Engineering an antibody Fv against an archaeal lipoate-protein ligase

The target is an archaeal lipoate-protein ligase, or one domain of it: MKKEVTTKKAGGKLLRVKVDYTGDTINNVVLGGDFFMHPEEKIEELENSLKNTKVADVKKRVYEVVDGVVLYGVDADTIVESVLEAAK

The starting Fv, numbered sequentially along each chain, is: VH: QVQLVQSGGEVKKPGASVKVSCKASGYTSTQLSISWVRQAPGQGLEWMGWISTRFDEAKYAQKVQGRVSMTIDTHTSTANMELRSLRSDDTAVYYCAKTVIDHNEKGDFLYMHVWGQGTTVTVSS VL: DVVMTQSPLSLPVTLGQPASISCRSSQSFNGELAKLLLSWFQQRPGQSPRRLIYKASIRDSGVPDRFSGSGSGTDFTLKISRVEAEDVGVYYCMQSSQSSPTFGGGTKVEIK

Predicted starting complex, target first:
Amino acid sequence: MKKEVTTKKAGGKLLRVKVDYTGDTINNVVLGGDFFMHPEEKIEELENSLKNTKVADVKKRVYEVVDGVVLYGVDADTIVESVLEAAK
Amino acid sequence: QVQLVQSGGEVKKPGASVKVSCKASGYTSTQLSISWVRQAPGQGLEWMGWISTRFDEAKYAQKVQGRVSMTIDTHTSTANMELRSLRSDDTAVYYCAKTVIDHNEKGDFLYMHVWGQGTTVTVSS
Amino acid sequence: DVVMTQSPLSLPVTLGQPASISCRSSQSFNGELAKLLLSWFQQRPGQSPRRLIYKASIRDSGVPDRFSGSGSGTDFTLKISRVEAEDVGVYYCMQSSQSSPTFGGGTKVEIK
Repeated sequence: MKKEVTTKKAGGKLLRVKVDYTGDTINNVVLGGDFFMHPEEKIEELENSLKNTKVADVKKRVYEVVDGVVLYGVDADTIVESVLEAAK
Repeated sequence: QVQLVQSGGEVKKPGASVKVSCKASGYTSTQLSISWVRQAPGQGLEWMGWISTRFDEAKYAQKVQGRVSMTIDTHTSTANMELRSLRSDDTAVYYCAKTVIDHNEKGDFLYMHVWGQGTTVTVSS
Repeated sequence: DVVMTQSPLSLPVTLGQPASISCRSSQSFNGELAKLLLSWFQQRPGQSPRRLIYKASIRDSGVPDRFSGSGSGTDFTLKISRVEAEDVGVYYCMQSSQSSPTFGGGTKVEIK
């Protein structure tokens, strides 16, 4: 299944999440929108950490990657929520 | 920490082809983007192109369009750049650089951070 | 293509003194967008380039705080507050609009 979710929280930036999933397993995730990460490599590390991951593990994986990362325009909870919504 | 390790230097004749490899060590990902930049002797940096498995996309500088091919083997985390129909003015150090491509709503951006050690290619008759 | 013009081309500096390197874009971008596009690299003799600053003013981890970047629109500056012997090398700016990076011609910093 392939699904896309677009989210914009009040005062935040656009977050677009594309998920390819099978049952409760996420095969691949692509993050986009008009937010930024510092350091910038973390967006790729985050997508990679979610590859072939159980839906139940998404929150843990996101928080592990973004620890110490500066997020401009989104927060970790919004990323988790959007990935989980896209994998419904 | 990511490191980029490039293949050894090569001497080629005009009209030949060269393939330079770039292995990303300390990084296991199918989401890899790599830029190639060259530097002729005593000259500045010239971007040649990038390839991204994150977007299944490549872009080449117009100056080398039609002569260059870039690939990534995601199982070995190895990028390859092939430059064909070599000319003497292709003599340069060829660098790979770990790249982040950002197709943002505000515009398209590219960031290069970690660089390989460089591969010297000499084209002479 | 966007042309990035650096000045000076050669910058001899006395140890402990400040240095300033200019980078100018041939195209005008929105000021905040222009910042997002700009990076600075150092290439020490015989070495590959090393990124110092990206997004015009953000220093990479491990880059000494004597390096700072500023600017917007078409004009950008890299400053070294007190030049040290290890700062010898060529400095390049780079813009990346349309994911099509172009580099400035370089500024060679030397100790006189």

All structures and binding outcomes described here are computed predictions rather than measurements.

Candidate 1 combines VH N104P with VL L36F and ranks lower than the starting design, which serves as the reference. In the reference, VH N104 in CDR-H3 hydrogen-bonds to the backbone of target G33 and F35, while VL L36 in CDR-L1 rests against target F36. The candidate has no reliable bound structure. Proline lacks a side-chain amide and phenylalanine needs more room, so either edit could be responsible.

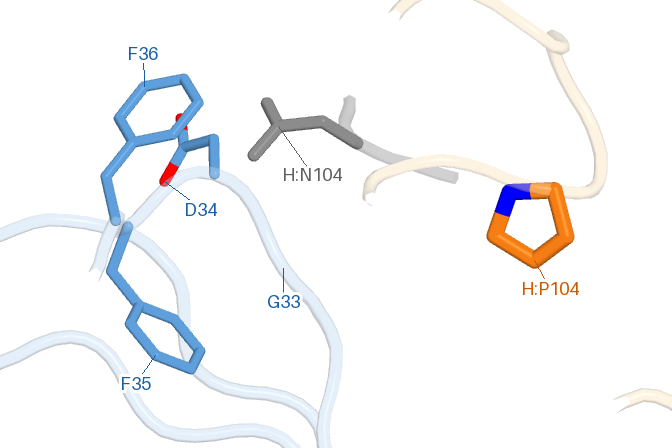
VH N104P is overlaid on the reference pose near target G33, D34, F35 and F36, with the old side chain gray, the new one orange and target residues blue. Throughout, dashed lines are the polar contacts of just the one model drawn; some don't hold up in repeat predictions, and the text doesn't count them.

Candidate 2, VH V100I, is predicted to be deleterious. The valine lies against target E40 and E41, and with isoleucine the complex cannot be modelled confidently. Since the edit adds just one methylene group, space beside this target helix is probably tight.

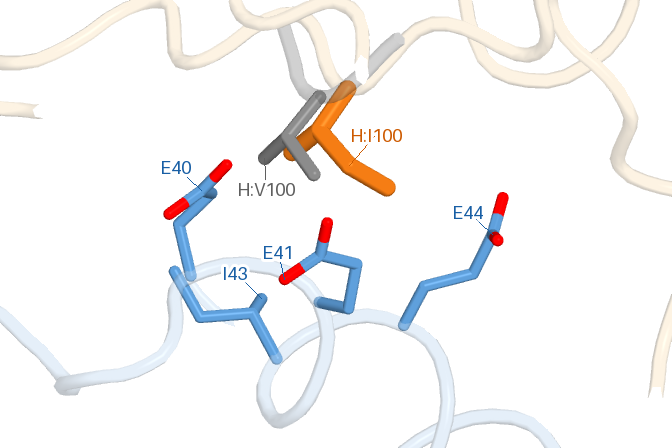
VH V100I is shown with target E40, E41, I43 and E44.

Candidate 3 pairs VH N104F with VL Y54W and is predicted to diminish binding. VH N104 again loses the amide that bonds to the target backbone, and the framework residue VL Y54 loses the hydroxyl available to target H38 and E40. No dependable pose emerges. Both edits trade hydrogen-bonding groups for bulk, but their effects cannot be separated.

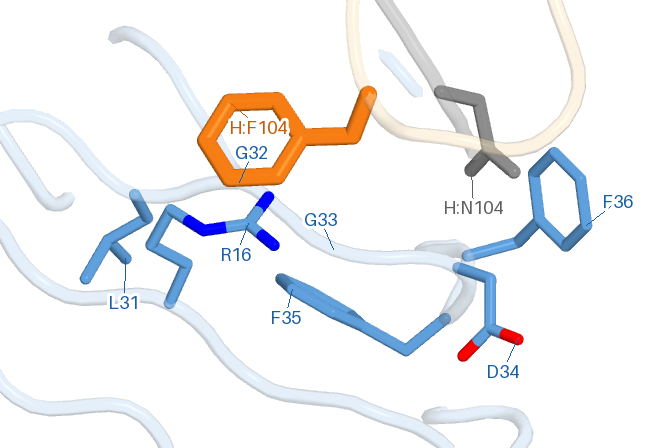
VH N104F is overlaid on the reference pose beside target R16 and L31 through F36.

Candidate 4, VH F55T in CDR-H2, ranks lower. The phenylalanine only grazes target V30, yet threonine leaves the binding mode uncertain. So light a contact does not explain the loss; the ring may also support its own loop.

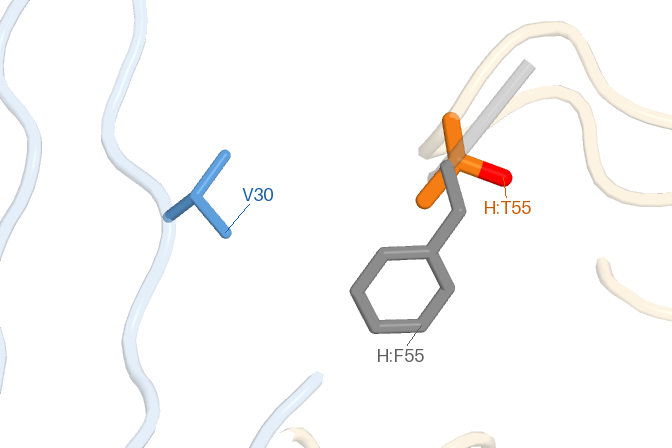
VH F55T is shown beside target V30.

In candidate 5, VH S33R in CDR-H1 is predicted to be deleterious. The serine sits just within reach of target E44, where a positive charge might seem welcome, but the arginine variant has no convincing placement. The long side chain may not fit, and VH K98 already pairs with that glutamate.

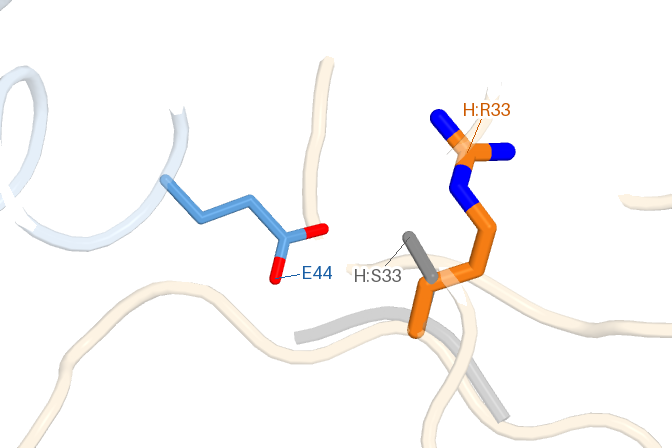
VH S33R is overlaid on the reference pose next to target E44.

Candidate 6 makes the edits VH Q31D, VH R54N and VL Y54N, and the set is predicted to be roughly neutral. VH D31 turns a marginal contact with target K51 into a salt bridge. The shorter VH N54 gives up the arginine's salt bridge to target E47 and its packing on that helix. VL N54 keeps a hydrogen bond to target E40 but loses target H38. Gains and losses may cancel, and the reference is unchanged.

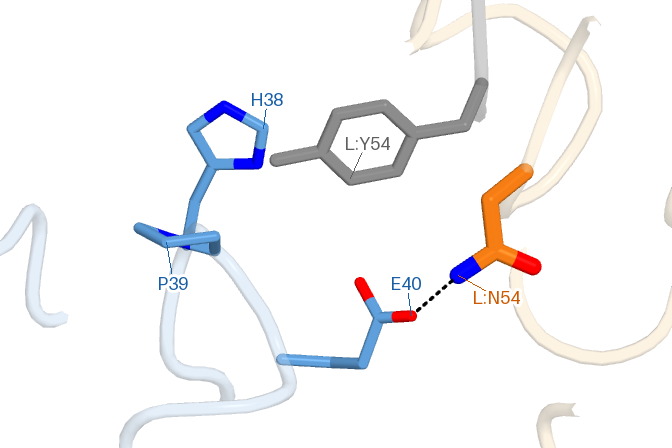
VL Y54N is shown with target H38, P39 and E40.

With VH S29T, N104Y and E105Y, candidate 7 ranks lower. In the reference, VH S29 hydrogen-bonds to target N48, VH N104 holds the loop around target G33, and VH E105 forms a salt bridge with target R16. The candidate's pose is unresolved. As in candidates 1 and 3, losing VH N104 accompanies a poorer result, although that edit is never made alone.

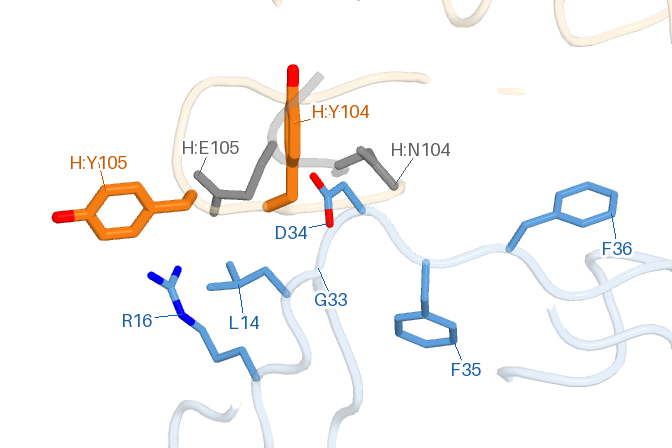
VH N104Y and E105Y are shown with target L14, R16 and G33 through F36.

Candidate 8 introduces VL A34I and I58F and is predicted to boost binding. VL position 34 makes no lasting target contact with either side chain. In CDR-L2, VL F58 lies against target H38 as the isoleucine did, and its flat ring may suit the imidazole better. Nearby, VH V100 reaches target E44, VL R51 switches its salt bridge from target E40 to E41, and VH D102 comes close to the like charge of target E40. Hydrogen bonds from VH H113 to target E41 and VL Y54 to target H38 are lost. These mixed changes do not single out a cause. Both edits enter the reference.

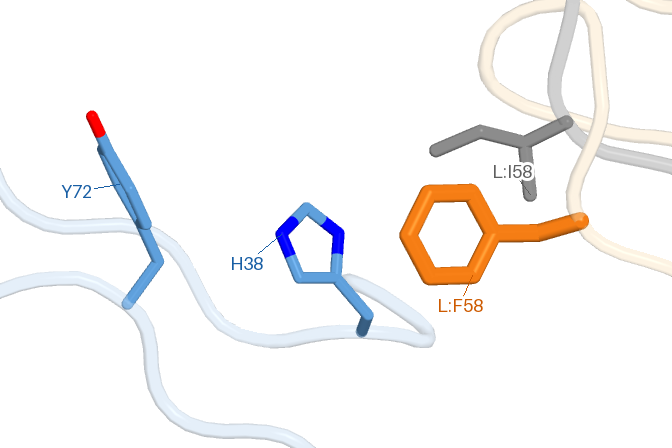
VL I58F is shown with target H38 and Y72.

Candidate 9, VH Y111K, ranks far lower. The tyrosine packs against target E40, and the lysine variant cannot be placed with confidence despite its complementary charge. This CDR-H3 position seems to need a broad packing surface more than an ion pair.

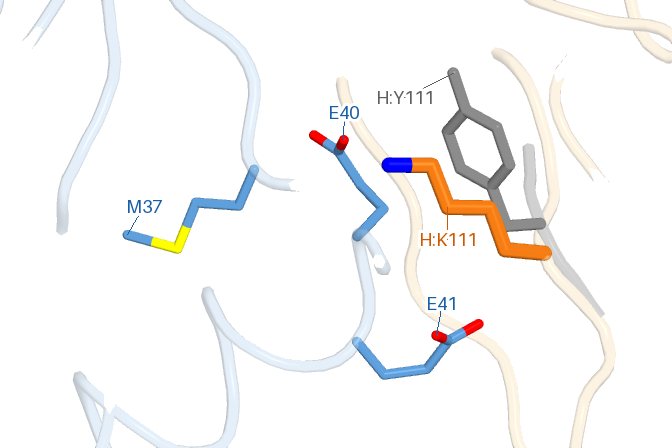
VH Y111K is overlaid on the reference pose near target M37, E40 and E41.

Candidate 10 joins VH R54H to T99E and is predicted to be strongly deleterious. In the current reference, VH R54 hydrogen-bonds to the backbone of target L31 and pairs with target E47, while VH T99 skims target E44. No trustworthy complex results. Removing a positive charge and adding a negative one beside an acidic helix is a plausible cause.

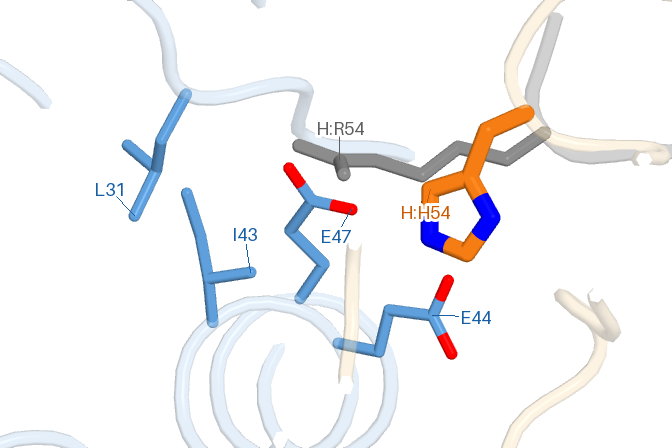
VH R54H is overlaid on the reference pose with target L31, I43, E44 and E47.

Candidate 11 carries VH Q31R, VH E105S and VL F58I, and is predicted to diminish binding. The edits replace a glutamine bonded to target N28, a glutamate paired with target R16, and the ring lying on target H38. Without a reliable pose, the loss cannot be assigned among them.

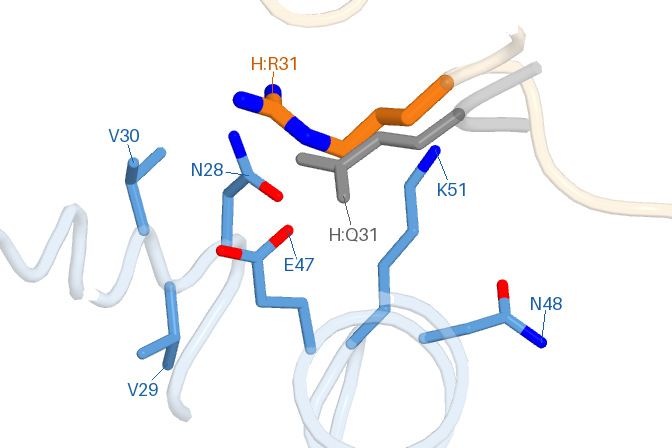
VH Q31R is shown with target N28, V29, V30, E47, N48 and K51.

Candidate 12 makes VH E105S alone and ranks higher. The glutamate's salt bridge to target R16 and backbone bond to target G33 give way to hydrogen bonds with target D34, from both the serine and its backbone. A small neutral donor probably suits that aspartate better than another acid does. The gain comes even though VH N104 loses contact with target F35 and F36 and VH R54 stops packing on target E44. The serine joins the reference, and the decline of candidate 11 now points to its other edits or to their combination with this one.

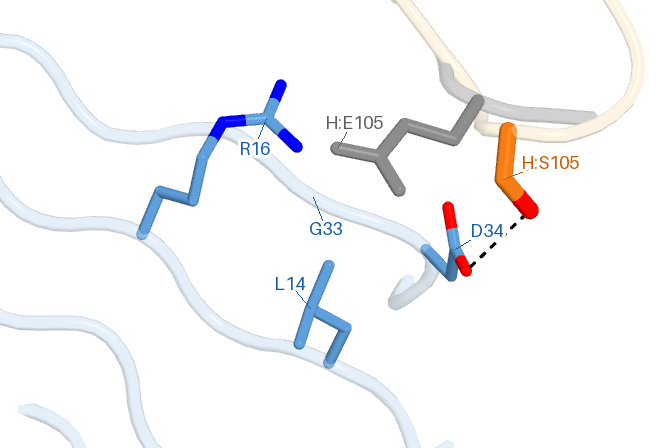
VH E105S is shown with target L14, R16, G33 and D34.

For candidate 13, VH T99P with VL F58W is predicted to diminish binding sharply. VH T99 has only a glancing contact with target E44, VL F58 rests on target H38, and the edited Fv has no well-defined pose. Proline may distort the base of CDR-H3, or tryptophan may be too large for its site.

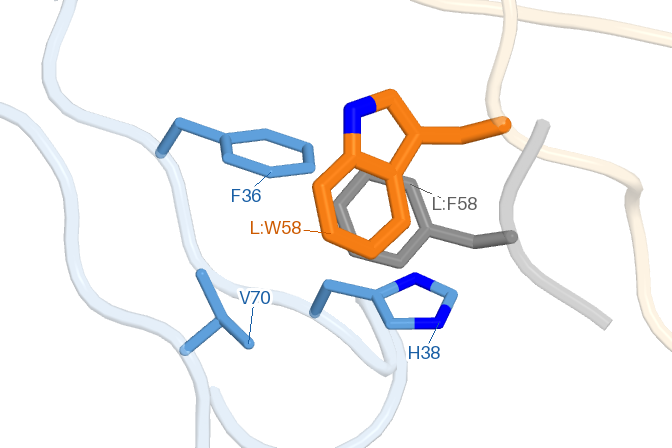
VL F58W is shown with target F36, H38 and V70.

Candidate 14, with VH V100N and F109L, ranks much lower. Valine at VH position 100 touches target E40, E41 and E44, whereas asparagine retains only E40. VH L109 lies on target D34, where the phenylalanine lay on target F36. The whole Fv shifts, gaining contacts around target V30 but losing hydrogen bonds from VH T30 to target K51 and from the VH S105 backbone to target D34. The two original hydrophobic residues may help hold the loop in register.

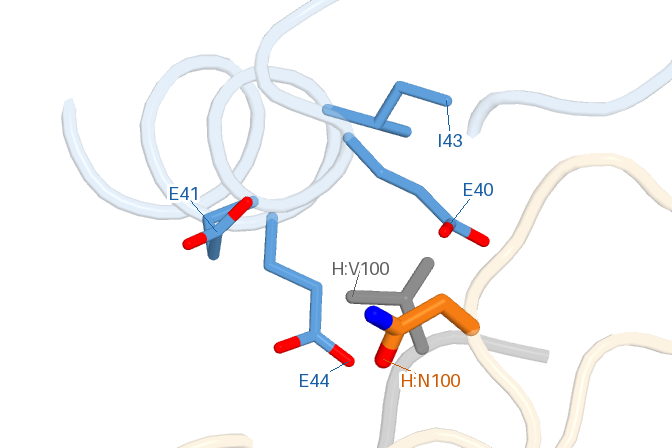
VH V100N is shown with target E40, E41, I43 and E44.

Candidate 15 combines VH Q31K and H103D and is predicted to be strongly beneficial. Where the glutamine now hardly meets target N28, VH K31 hydrogen-bonds to it and to the backbone of target V29, and forms a salt bridge with target E47. VH H103 has only a backbone bond to target R16, but D103 pairs with the arginine's charge and makes a backbone bond to target G33. This gives target R16 an acidic partner again. Elsewhere, VH N104 bonds to target D34, VL R51 regains target E40, and VH D102 is no longer close to that acid. Each edit supplies a complementary charge, so both may contribute, and both are carried forward.

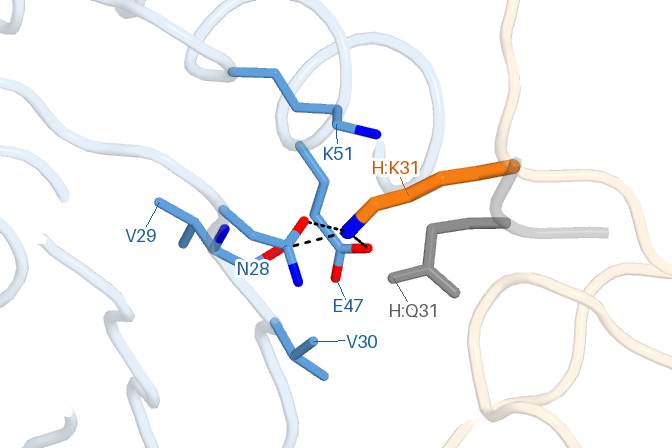
VH Q31K is shown with target N28, V29, V30, E47 and K51.

Candidate 16 adds VH D102M, VH K106D and VL D60H, which together are predicted to boost binding. VH D102 only brushes target G33, whereas methionine settles against target G32, F35 and I43, a nonpolar patch well suited to a flexible hydrophobic chain. The other two positions have no persistent target contacts before or after. VH K31 also gains packing on target N48 and VH F55 on target V30, while VH H113 loses a hydrogen bond to target E41. Methionine is the most visible explanation, though it is not tested alone. All three edits pass into the reference.

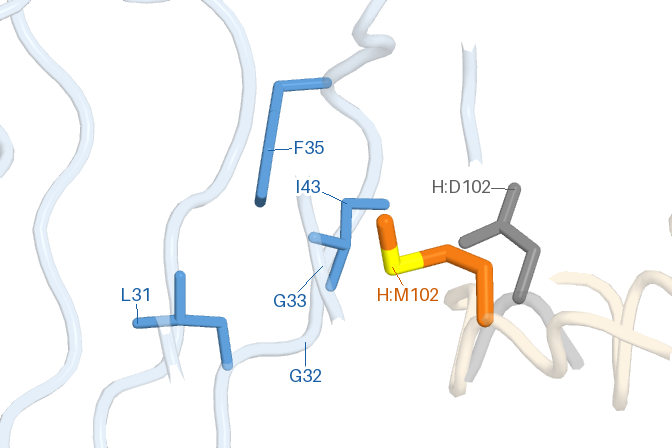
VH D102M is shown with target L31, G32, G33, F35 and I43.

Candidate 17 makes VH R54E, VH Y111M and VL Y54L, and ranks far lower. VH E54 loses the arginine's bonds to target L31 and E47 and sets a negative charge beside target E44 and E47. VH M111 preserves the tyrosine's packing on target F36 and E40, while VL L54 keeps target F36 but loses H38. Charge repulsion is a likely contributor, especially as the uncharged VH N54 is tolerated within candidate 6.

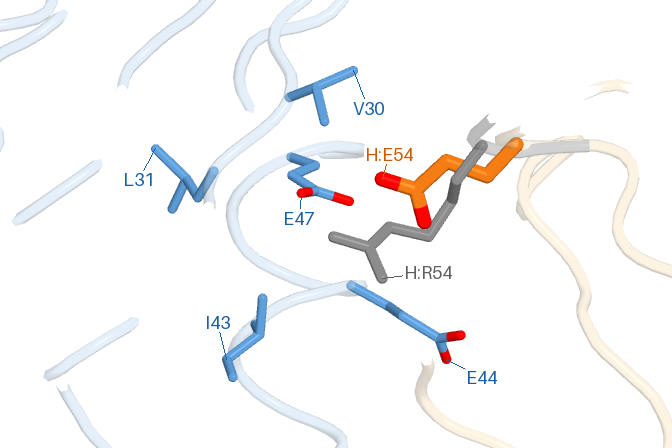
VH R54E is shown with target V30, L31, I43, E44 and E47.

The best design is therefore candidate 16, which ranks far higher than the start and has a confidently predicted interface. It carries VH Q31K, D102M, H103D, E105S and K106D, together with VL A34I, I58F and D60H.

Its sequence is: VH: QVQLVQSGGEVKKPGASVKVSCKASGYTSTKLSISWVRQAPGQGLEWMGWISTRFDEAKYAQKVQGRVSMTIDTHTSTANMELRSLRSDDTAVYYCAKTVIMDNSDGDFLYMHVWGQGTTVTVSS VL: DVVMTQSPLSLPVTLGQPASISCRSSQSFNGELIKLLLSWFQQRPGQSPRRLIYKASFRHSGVPDRFSGSGSGTDFTLKISRVEAEDVGVYYCMQSSQSSPTFGGGTKVEIK

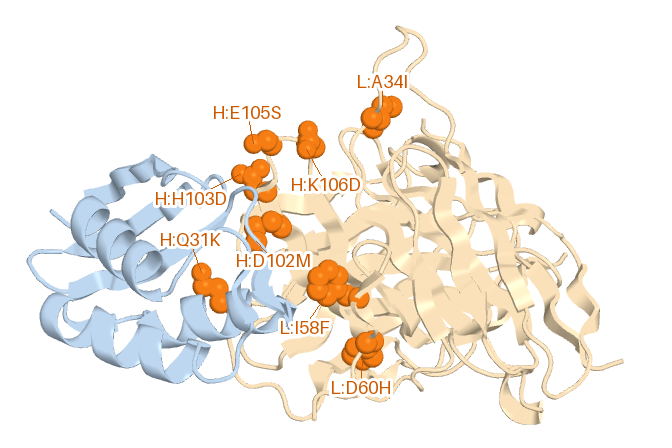
The whole final complex is shown with the target pale blue, the binder pale orange and side chains that differ from the start as orange spheres.

For this target, the predictions favor well-placed positive charges along the acidic helix: VH K31 and R54 at target E47, VH K98 at target E44, and VL R51 at target E40. Small hydroxyl-bearing residues, VH S29 and T30, meet target N48 and K51. At the tip of CDR-H3, they favor an acid at VH 103 for target R16, followed by the compact polar VH N104 and S105 for target D34. Nonpolar packing comes from VH V100 against the helix, VH M102 at target F35 and I43, and VH F55 at target V30. The aromatic VH Y111, VL Y54 and VL F58 cover the surface around target F36 and H38.

The predictions disfavor extra bulk at VH 100, threonine at VH 55, and long basic residues at VH 33 or 111, even with a target glutamate nearby. On the less direct evidence of combined edits, they also argue against acids facing target E44 and E47, prolines at VH 99 or 104, and aromatic rings in place of VH N104.